Biochemist: How does an antibody grip a surface where exposed hydrocarbon sits beside lysine and acidic side chains? That is the problem at this site on the epsilon chain of bacterial ATP synthase.

Target: MALNVELVSPTQQVWSGQAVMVSARTTDGDLGILPGHTPLFGVLVDGAVSIKGVDGTTKEFNVQGGFLSVSNNRVSILTESVN

Starting Fv, numbered sequentially along each chain: VH: EVQLVESGGGLVQPGGSLRLSCAASGFTFSYIIIHWVRQAPGKGLEWVAATPTFLGVPTYADSVKGRFTISADTSKNTAYLQMNSLRAEDTAVYYCAREDLRLGFYIDYWGQGTLVTVSS VL: DIQMTQSPSSLSASVGDRVTITCRASQSVSRFLAWYQQKPGKAPKLLIYSASSLQSGVPSRFSGSRSGTDFTLTISSLQPEDFATYYCQQDSDLPTFGQGTKVEIK

A model of the two together, with the target as the first chain:
Amino acid sequence: MALNVELVSPTQQVWSGQAVMVSARTTDGDLGILPGHTPLFGVLVDGAVSIKGVDGTTKEFNVQGGFLSVSNNRVSILTESVN
Amino acid sequence: EVQLVESGGGLVQPGGSLRLSCAASGFTFSYIIIHWVRQAPGKGLEWVAATPTFLGVPTYADSVKGRFTISADTSKNTAYLQMNSLRAEDTAVYYCAREDLRLGFYIDYWGQGTLVTVSS
Amino acid sequence: DIQMTQSPSSLSASVGDRVTITCRASQSVSRFLAWYQQKPGKAPKLLIYSASSLQSGVPSRFSGSRSGTDFTLTISSLQPEDFATYYCQQDSDLPTFGQGTKVEIK
Repeated sequence: MALNVELVSPTQQVWSGQAVMVSARTTDGDLGILPGHTPLFGVLVDGAVSIKGVDGTTKEFNVQGGFLSVSNNRVSILTESVN
Repeated sequence: EVQLVESGGGLVQPGGSLRLSCAASGFTFSYIIIHWVRQAPGKGLEWVAATPTFLGVPTYADSVKGRFTISADTSKNTAYLQMNSLRAEDTAVYYCAREDLRLGFYIDYWGQGTLVTVSS
Repeated sequence: DIQMTQSPSSLSASVGDRVTITCRASQSVSRFLAWYQQKPGKAPKLLIYSASSLQSGVPSRFSGSRSGTDFTLTISSLQPEDFATYYCQQDSDLPTFGQGTKVEIK
């Protein structure tokens, strides 16, 4: 089962789609989210969010803070801004 | 030790079919993308196809779409490349290679390759 | 498709020389570029991933760098075992390779 990913800022949805992996940096360290990941809530630090889509593409977004939520293969990334 | 061993190469006539196998050892097919990359004699590397070993969508180079089908069998730790309607320009050494999503987004290991020759 | 233009196509250098090989992507690939070494009759071997990260077991004389869509592989002091062909490969879209650079040791 793929991840359902949504990356949003206060002004827009930056990315939405299905992925096989998401990586991000949190206050507790770097982490990678694969399908089947247990529920998680994290506080983002400034850094890269990388998304490997089900279509084989890899995208990278430099986010400034925010939150990461994982539940039932849904990954929600709420960031204050994206460079 | 991580190993990828290709097999199934050989001589085939134009229009023929061949199935390549890529047997993995030293790791399991958990969160792996398997790639096939080919190299024609004396030429550079050309990406052919990839598939996640778990859930996802196979992808193909334009030069092989509709003719080649990539698949993986996690119970056997083996990936396959079914090649149909072969042409002379498909002559190459075919490598399988792994991308381990737990490590990052790059190919880190290659097999030794298997030679496919398409000739009358 | 993203085209990778690699240069030079070949070069000759002496042991101890600093060698540089460049790749240019036809559009942004972010940091998703790898460098491979291939010796005659052998499979490619990963040297650098994510533009500049050194793969485990690869000598520190190898390094990679990025400036926009331009990528450089550097060998700081060429050794006899570095005779090989080197390829860049982007992984931002469906993978594509540069055409390769053959390095000959005099």

Structural biologist: It has to cover the nonpolar patches while giving the charges partners. Every structure and effect on binding here is computed, not measured. Each mutant is compared with the parent sequence, the best design up to that point.

Biochemist: Light-chain D91 makes a salt bridge with target K52 and a backbone hydrogen bond to T58. What does D91I do?

Structural biologist: Predicted binding is about unchanged. The backbone bond survives, while the salt bridge goes, as does light-chain R31's hydrogen bond to target S50. This bridge seems dispensable.

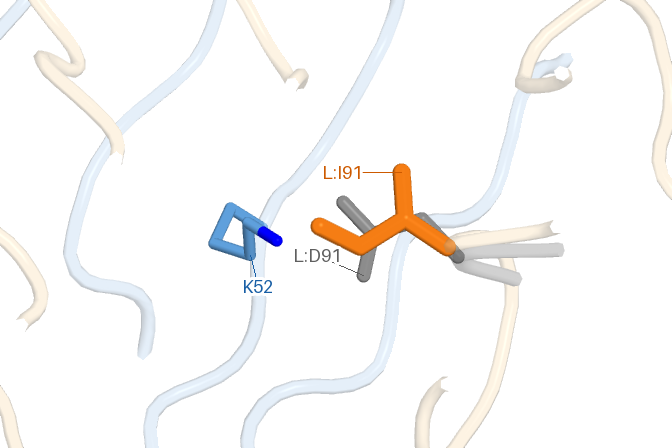
Light-chain D91I near K52, with the old side chain gray, the new one orange and target residues blue. Throughout, dashed lines are the polar contacts of just the one model drawn; the text follows the consensus of the predictions, so the two can differ.

Biochemist: And light-chain S92R? The serine pairs backbone to backbone with target T58.

Structural biologist: That is predicted to impair binding, and the complex cannot be modelled reliably. Perhaps arginine is too bulky for such a close approach.

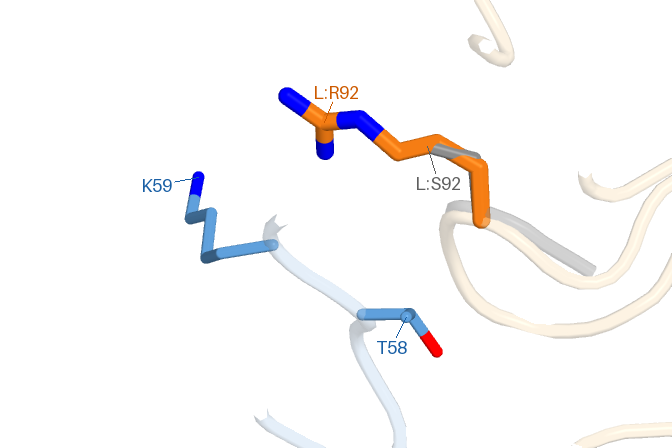
Light-chain S92R with target T58 and K59.

Biochemist: Light-chain F32 lies against target T58 and E60. What about F32N?

Structural biologist: Predicted binding holds about level. Asparagine touches T58 and hydrogen-bonds to its backbone, possibly compensating for the ring. Other contacts shift too, with heavy-chain Y31 releasing target P35.

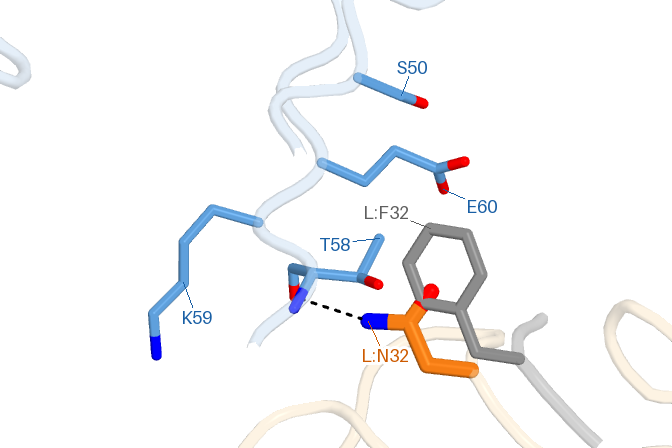
Light-chain F32N with target S50, T58, K59 and E60.

Biochemist: Heavy-chain L55 covers target M1 and A2. How does L55V fare?

Structural biologist: It is predicted to improve binding and becomes the parent sequence. Valine keeps those contacts, and heavy-chain I33 now meets target K52. The shorter side chain may let the loops settle closer.

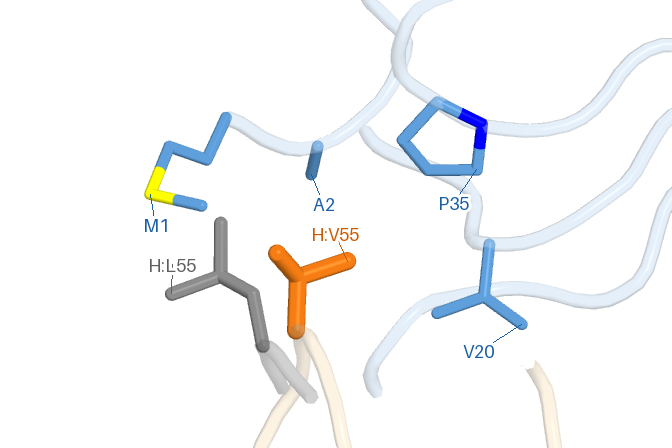
Heavy-chain L55V with target M1, A2, V20 and P35.

Biochemist: What happens with heavy-chain L101F, where leucine nestles against target V20, M21 and K52?

Structural biologist: It is predicted to impair binding severely, with no trustworthy placement of the antibody. The space probably fits a branched aliphatic group but not a rigid ring.

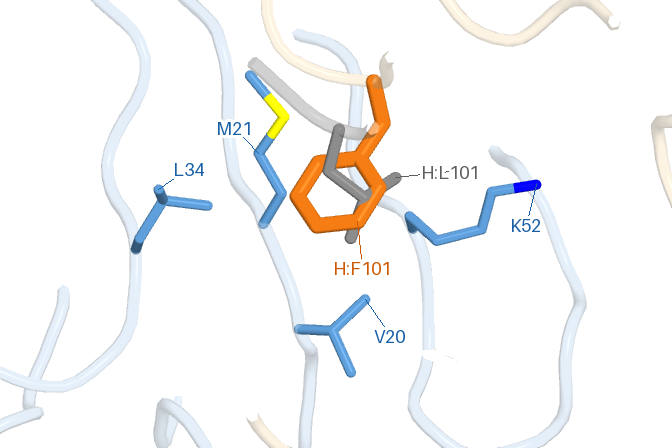
Heavy-chain L101F with target V20, M21, L34 and K52.

Biochemist: Heavy-chain Y31 rests on target L34 and P35 and hydrogen-bonds to the P35 backbone. What of Y31L?

Structural biologist: This change is predicted to impair binding greatly. Leucine reaches only L34, and heavy-chain L101 loses target V20. Aromatic faces stack well on proline, which may be what leucine lacks.

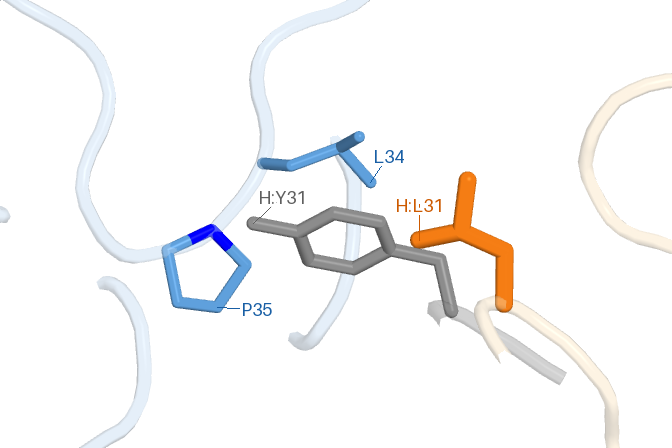
Heavy-chain Y31L with target L34 and P35.

Biochemist: And heavy-chain F54L? That ring touches target V20 and P35.

Structural biologist: Little difference in binding is predicted, although leucine makes no lasting contact. This ring apparently contributes little.

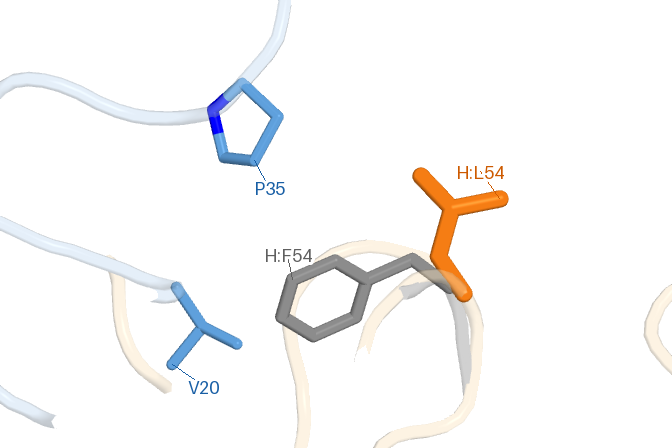
Heavy-chain F54L with target V20 and P35.

Biochemist: Take heavy-chain I33E and V57T with light-chain D91S. I33 leans on target K52, V57 grazes V54 and D55, and D91 bonds to K52 and T58.

Structural biologist: Together they are predicted to impair binding sharply. E33 forms a salt bridge with K52, while T57 only brushes target V54 and S91 brushes T58. Burying another charge may be costly, but no single change can be blamed.

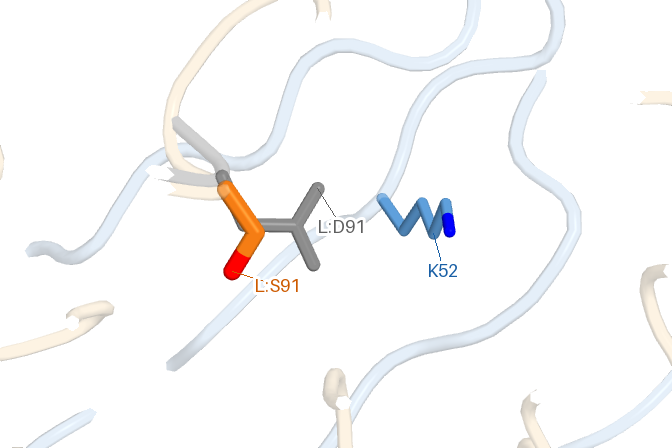
Light-chain D91S with target K52.

Biochemist: Light-chain V29 has no persistent target contact. Does V29I matter?

Structural biologist: Predicted binding stays much the same. Isoleucine makes no steady contact either, so the extra carbon probably has nothing to offer.

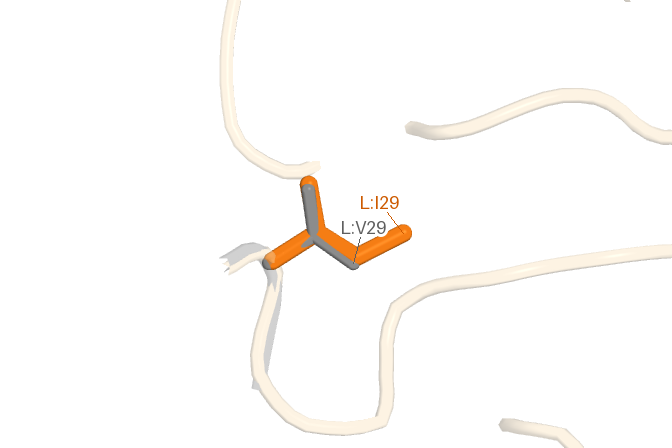
Light-chain V29I, with no target residue near enough to show.

Biochemist: Heavy-chain E99 forms a salt bridge with target K52. What about E99Q?

Structural biologist: It is predicted to impair binding heavily, and no dependable arrangement emerges. Glutamine has the length but not the charge, suggesting that K52 needs a well-placed carboxylate.

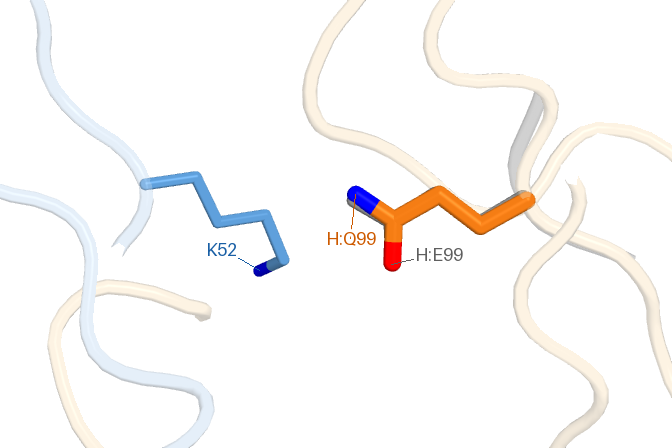
Heavy-chain E99Q with target K52.

Biochemist: And heavy-chain P58S, where the proline makes no regular target contact?

Structural biologist: That is predicted to improve binding greatly, so it joins L55V in the parent sequence. Serine makes no steady contact itself, but heavy-chain V57 now lies against target V54, and heavy-chain L101 trades target K52 for L34. Heavy-chain V55 loses target M1, and light-chain S30 loses its hydrogen bond to E60. Removing proline may relax the loop; the contacts alone do not explain so large a gain.

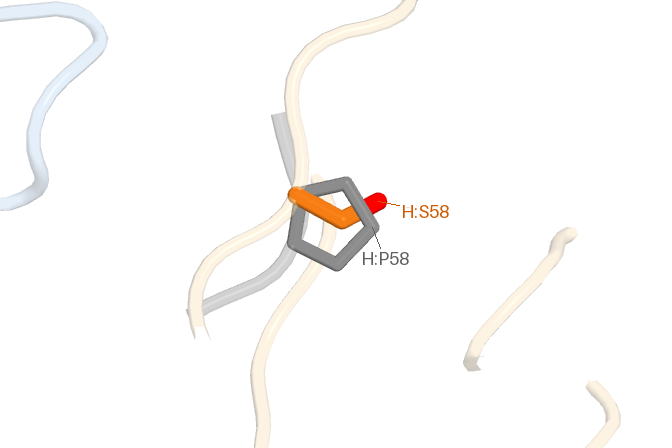
Heavy-chain P58S, with no target residue within drawing range.

Biochemist: Light-chain R31 lies along target E60 and forms a salt bridge with it. How does R31H do?

Structural biologist: Histidine is predicted to impair binding. It hydrogen-bonds to E60, as light-chain S30 does again, but neutral partners seem a poor substitute for arginine's charge and reach.

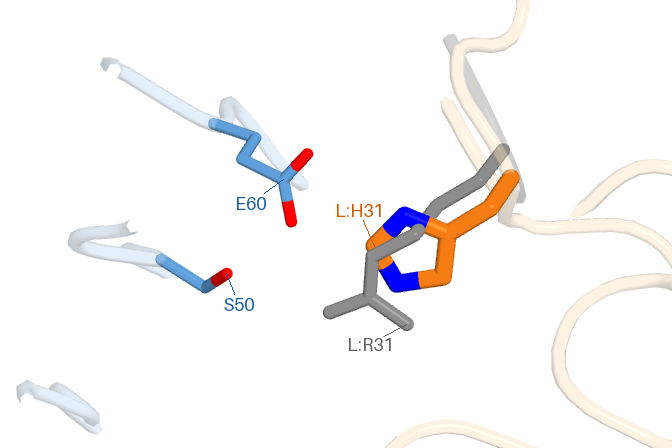
Light-chain R31H with target S50 and E60.

Biochemist: What about heavy-chain E99D, at the glutamate paired with target K52?

Structural biologist: This is predicted to impair binding drastically. Aspartate holds no steady contact, and heavy-chain L101 loses target M21. Light-chain D91 bridges to K52 without rescuing the mutant. Taken with E99Q, this suggests both length and charge matter.

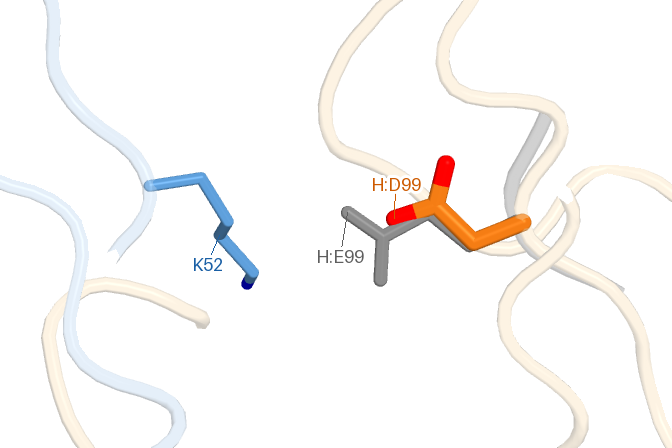
Heavy-chain E99D with target K52.

Biochemist: Consider heavy-chain Y31V and F105Y with light-chain S30D. Y31 holds target L34 and P35, F105 covers M21, K52 and T58, and S30 skims E60.

Structural biologist: The combination is predicted to impair binding badly. V31 keeps only L34, and D30 still skims E60. Y105 swaps M21 for S50 and hydrogen-bonds to target S23, while heavy-chain L101 loses target V20 and L34. The loss of P35 echoes Y31L, though these changes cannot be separated.

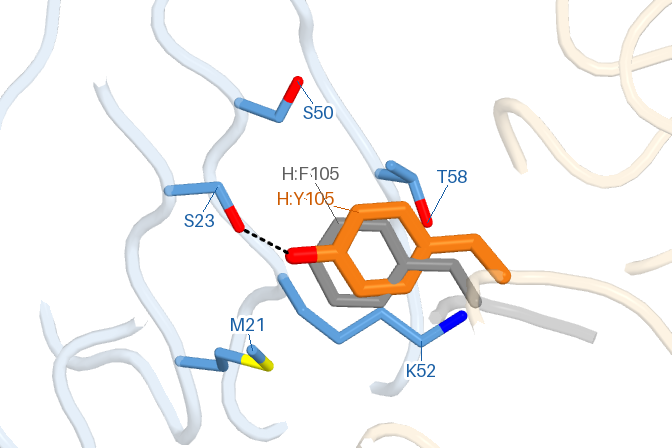
Heavy-chain F105Y with target M21, S23, S50, K52 and T58.

Biochemist: And heavy-chain I33V and R102K with light-chain S30L? I33 contacts target K52, while R102 just reaches L34 and S30 just reaches E60.

Structural biologist: They are predicted to impair binding severely. The model gives no credible complex, so there are no contacts to tell us which change is responsible.

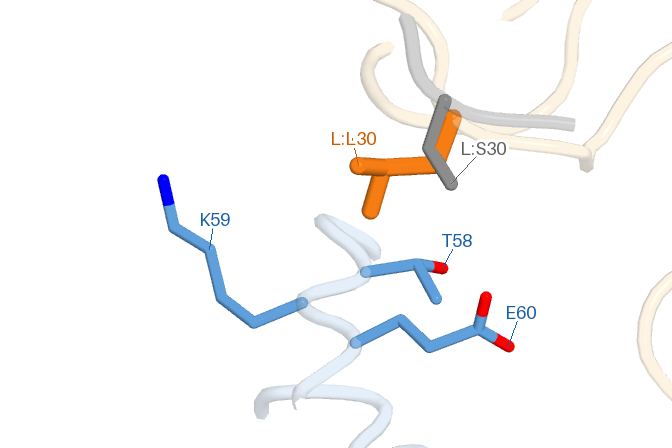
Light-chain S30L with target T58, K59 and E60.

Biochemist: What about heavy-chain Y31F, F54E and T59N? Y31 sits on target L34 and P35 and bonds to the P35 backbone, F54 touches V20 and P35, and T59 touches D55.

Structural biologist: This mutant is predicted to improve binding and becomes the parent sequence. F31 retains L34 and P35 without the hydrogen bond. E54 pairs backbone to backbone with target M1, and N59 keeps D55 while bonding to the backbone of target V54. Heavy-chain L101 loses L34, and light-chain S92 loses a hydrogen bond to T58 but keeps its backbone pairing. The new bonds may help, though no change earns the credit alone.

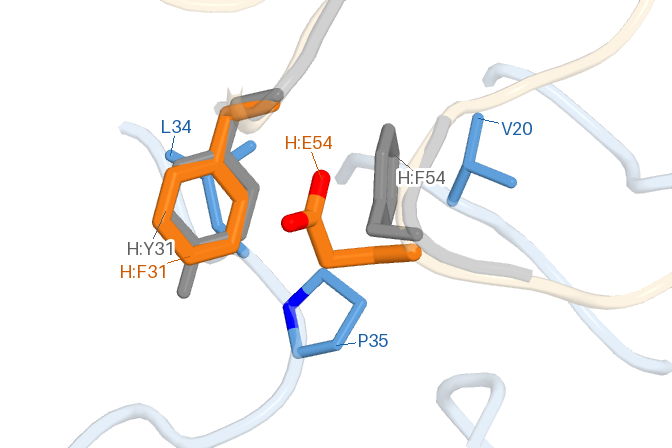
Heavy-chain Y31F and F54E with target V20, L34 and P35.

Biochemist: Which design is best overall?

Structural biologist: That one, carrying heavy-chain Y31F, F54E, L55V, P58S and T59N with the original light chain. Its interface is confidently modelled, and it is predicted to improve binding greatly over the start.

Final Fv: VH: EVQLVESGGGLVQPGGSLRLSCAASGFTFSFIIIHWVRQAPGKGLEWVAATPTEVGVSNYADSVKGRFTISADTSKNTAYLQMNSLRAEDTAVYYCAREDLRLGFYIDYWGQGTLVTVSS VL: DIQMTQSPSSLSASVGDRVTITCRASQSVSRFLAWYQQKPGKAPKLLIYSASSLQSGVPSRFSGSRSGTDFTLTISSLQPEDFATYYCQQDSDLPTFGQGTKVEIK

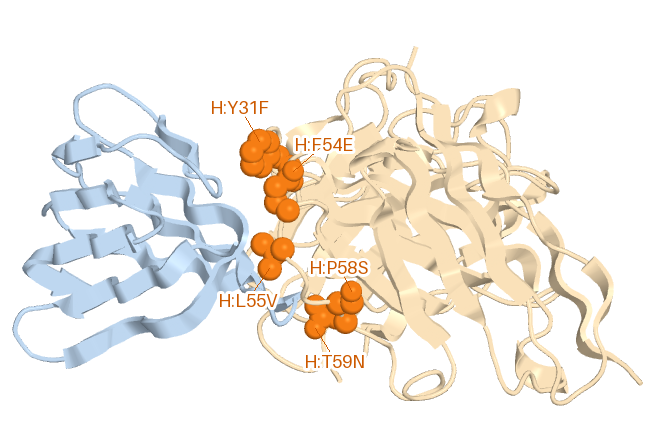
The final complex, with the target pale blue, the binder pale orange and side chains that differ from the start as orange spheres.

Biochemist: So what does this target want from a binder?

Structural biologist: The predictions favor long, oppositely charged partners for its charges: glutamate at heavy-chain 99 for K52, and arginine at light-chain 31 for E60. For its nonpolar patches, they favor leucine at heavy-chain 101 against V20 and M21, and an aromatic ring at heavy-chain 31 over L34 and P35. Heavy-chain I33 and F105 also flank K52 in the best design, though neither is changed alone. In the second heavy-chain loop, valine at 55 and serine at 58 are preferred, while heavy-chain 54 and light-chain 29, 32 and 91 tolerate the single changes tried.

The predictions argue against shortening or neutralizing heavy-chain E99, putting a ring at heavy-chain 101 or removing the one at 31, and placing histidine at light-chain 31 or arginine at light-chain 92, beside the backbone of target T58.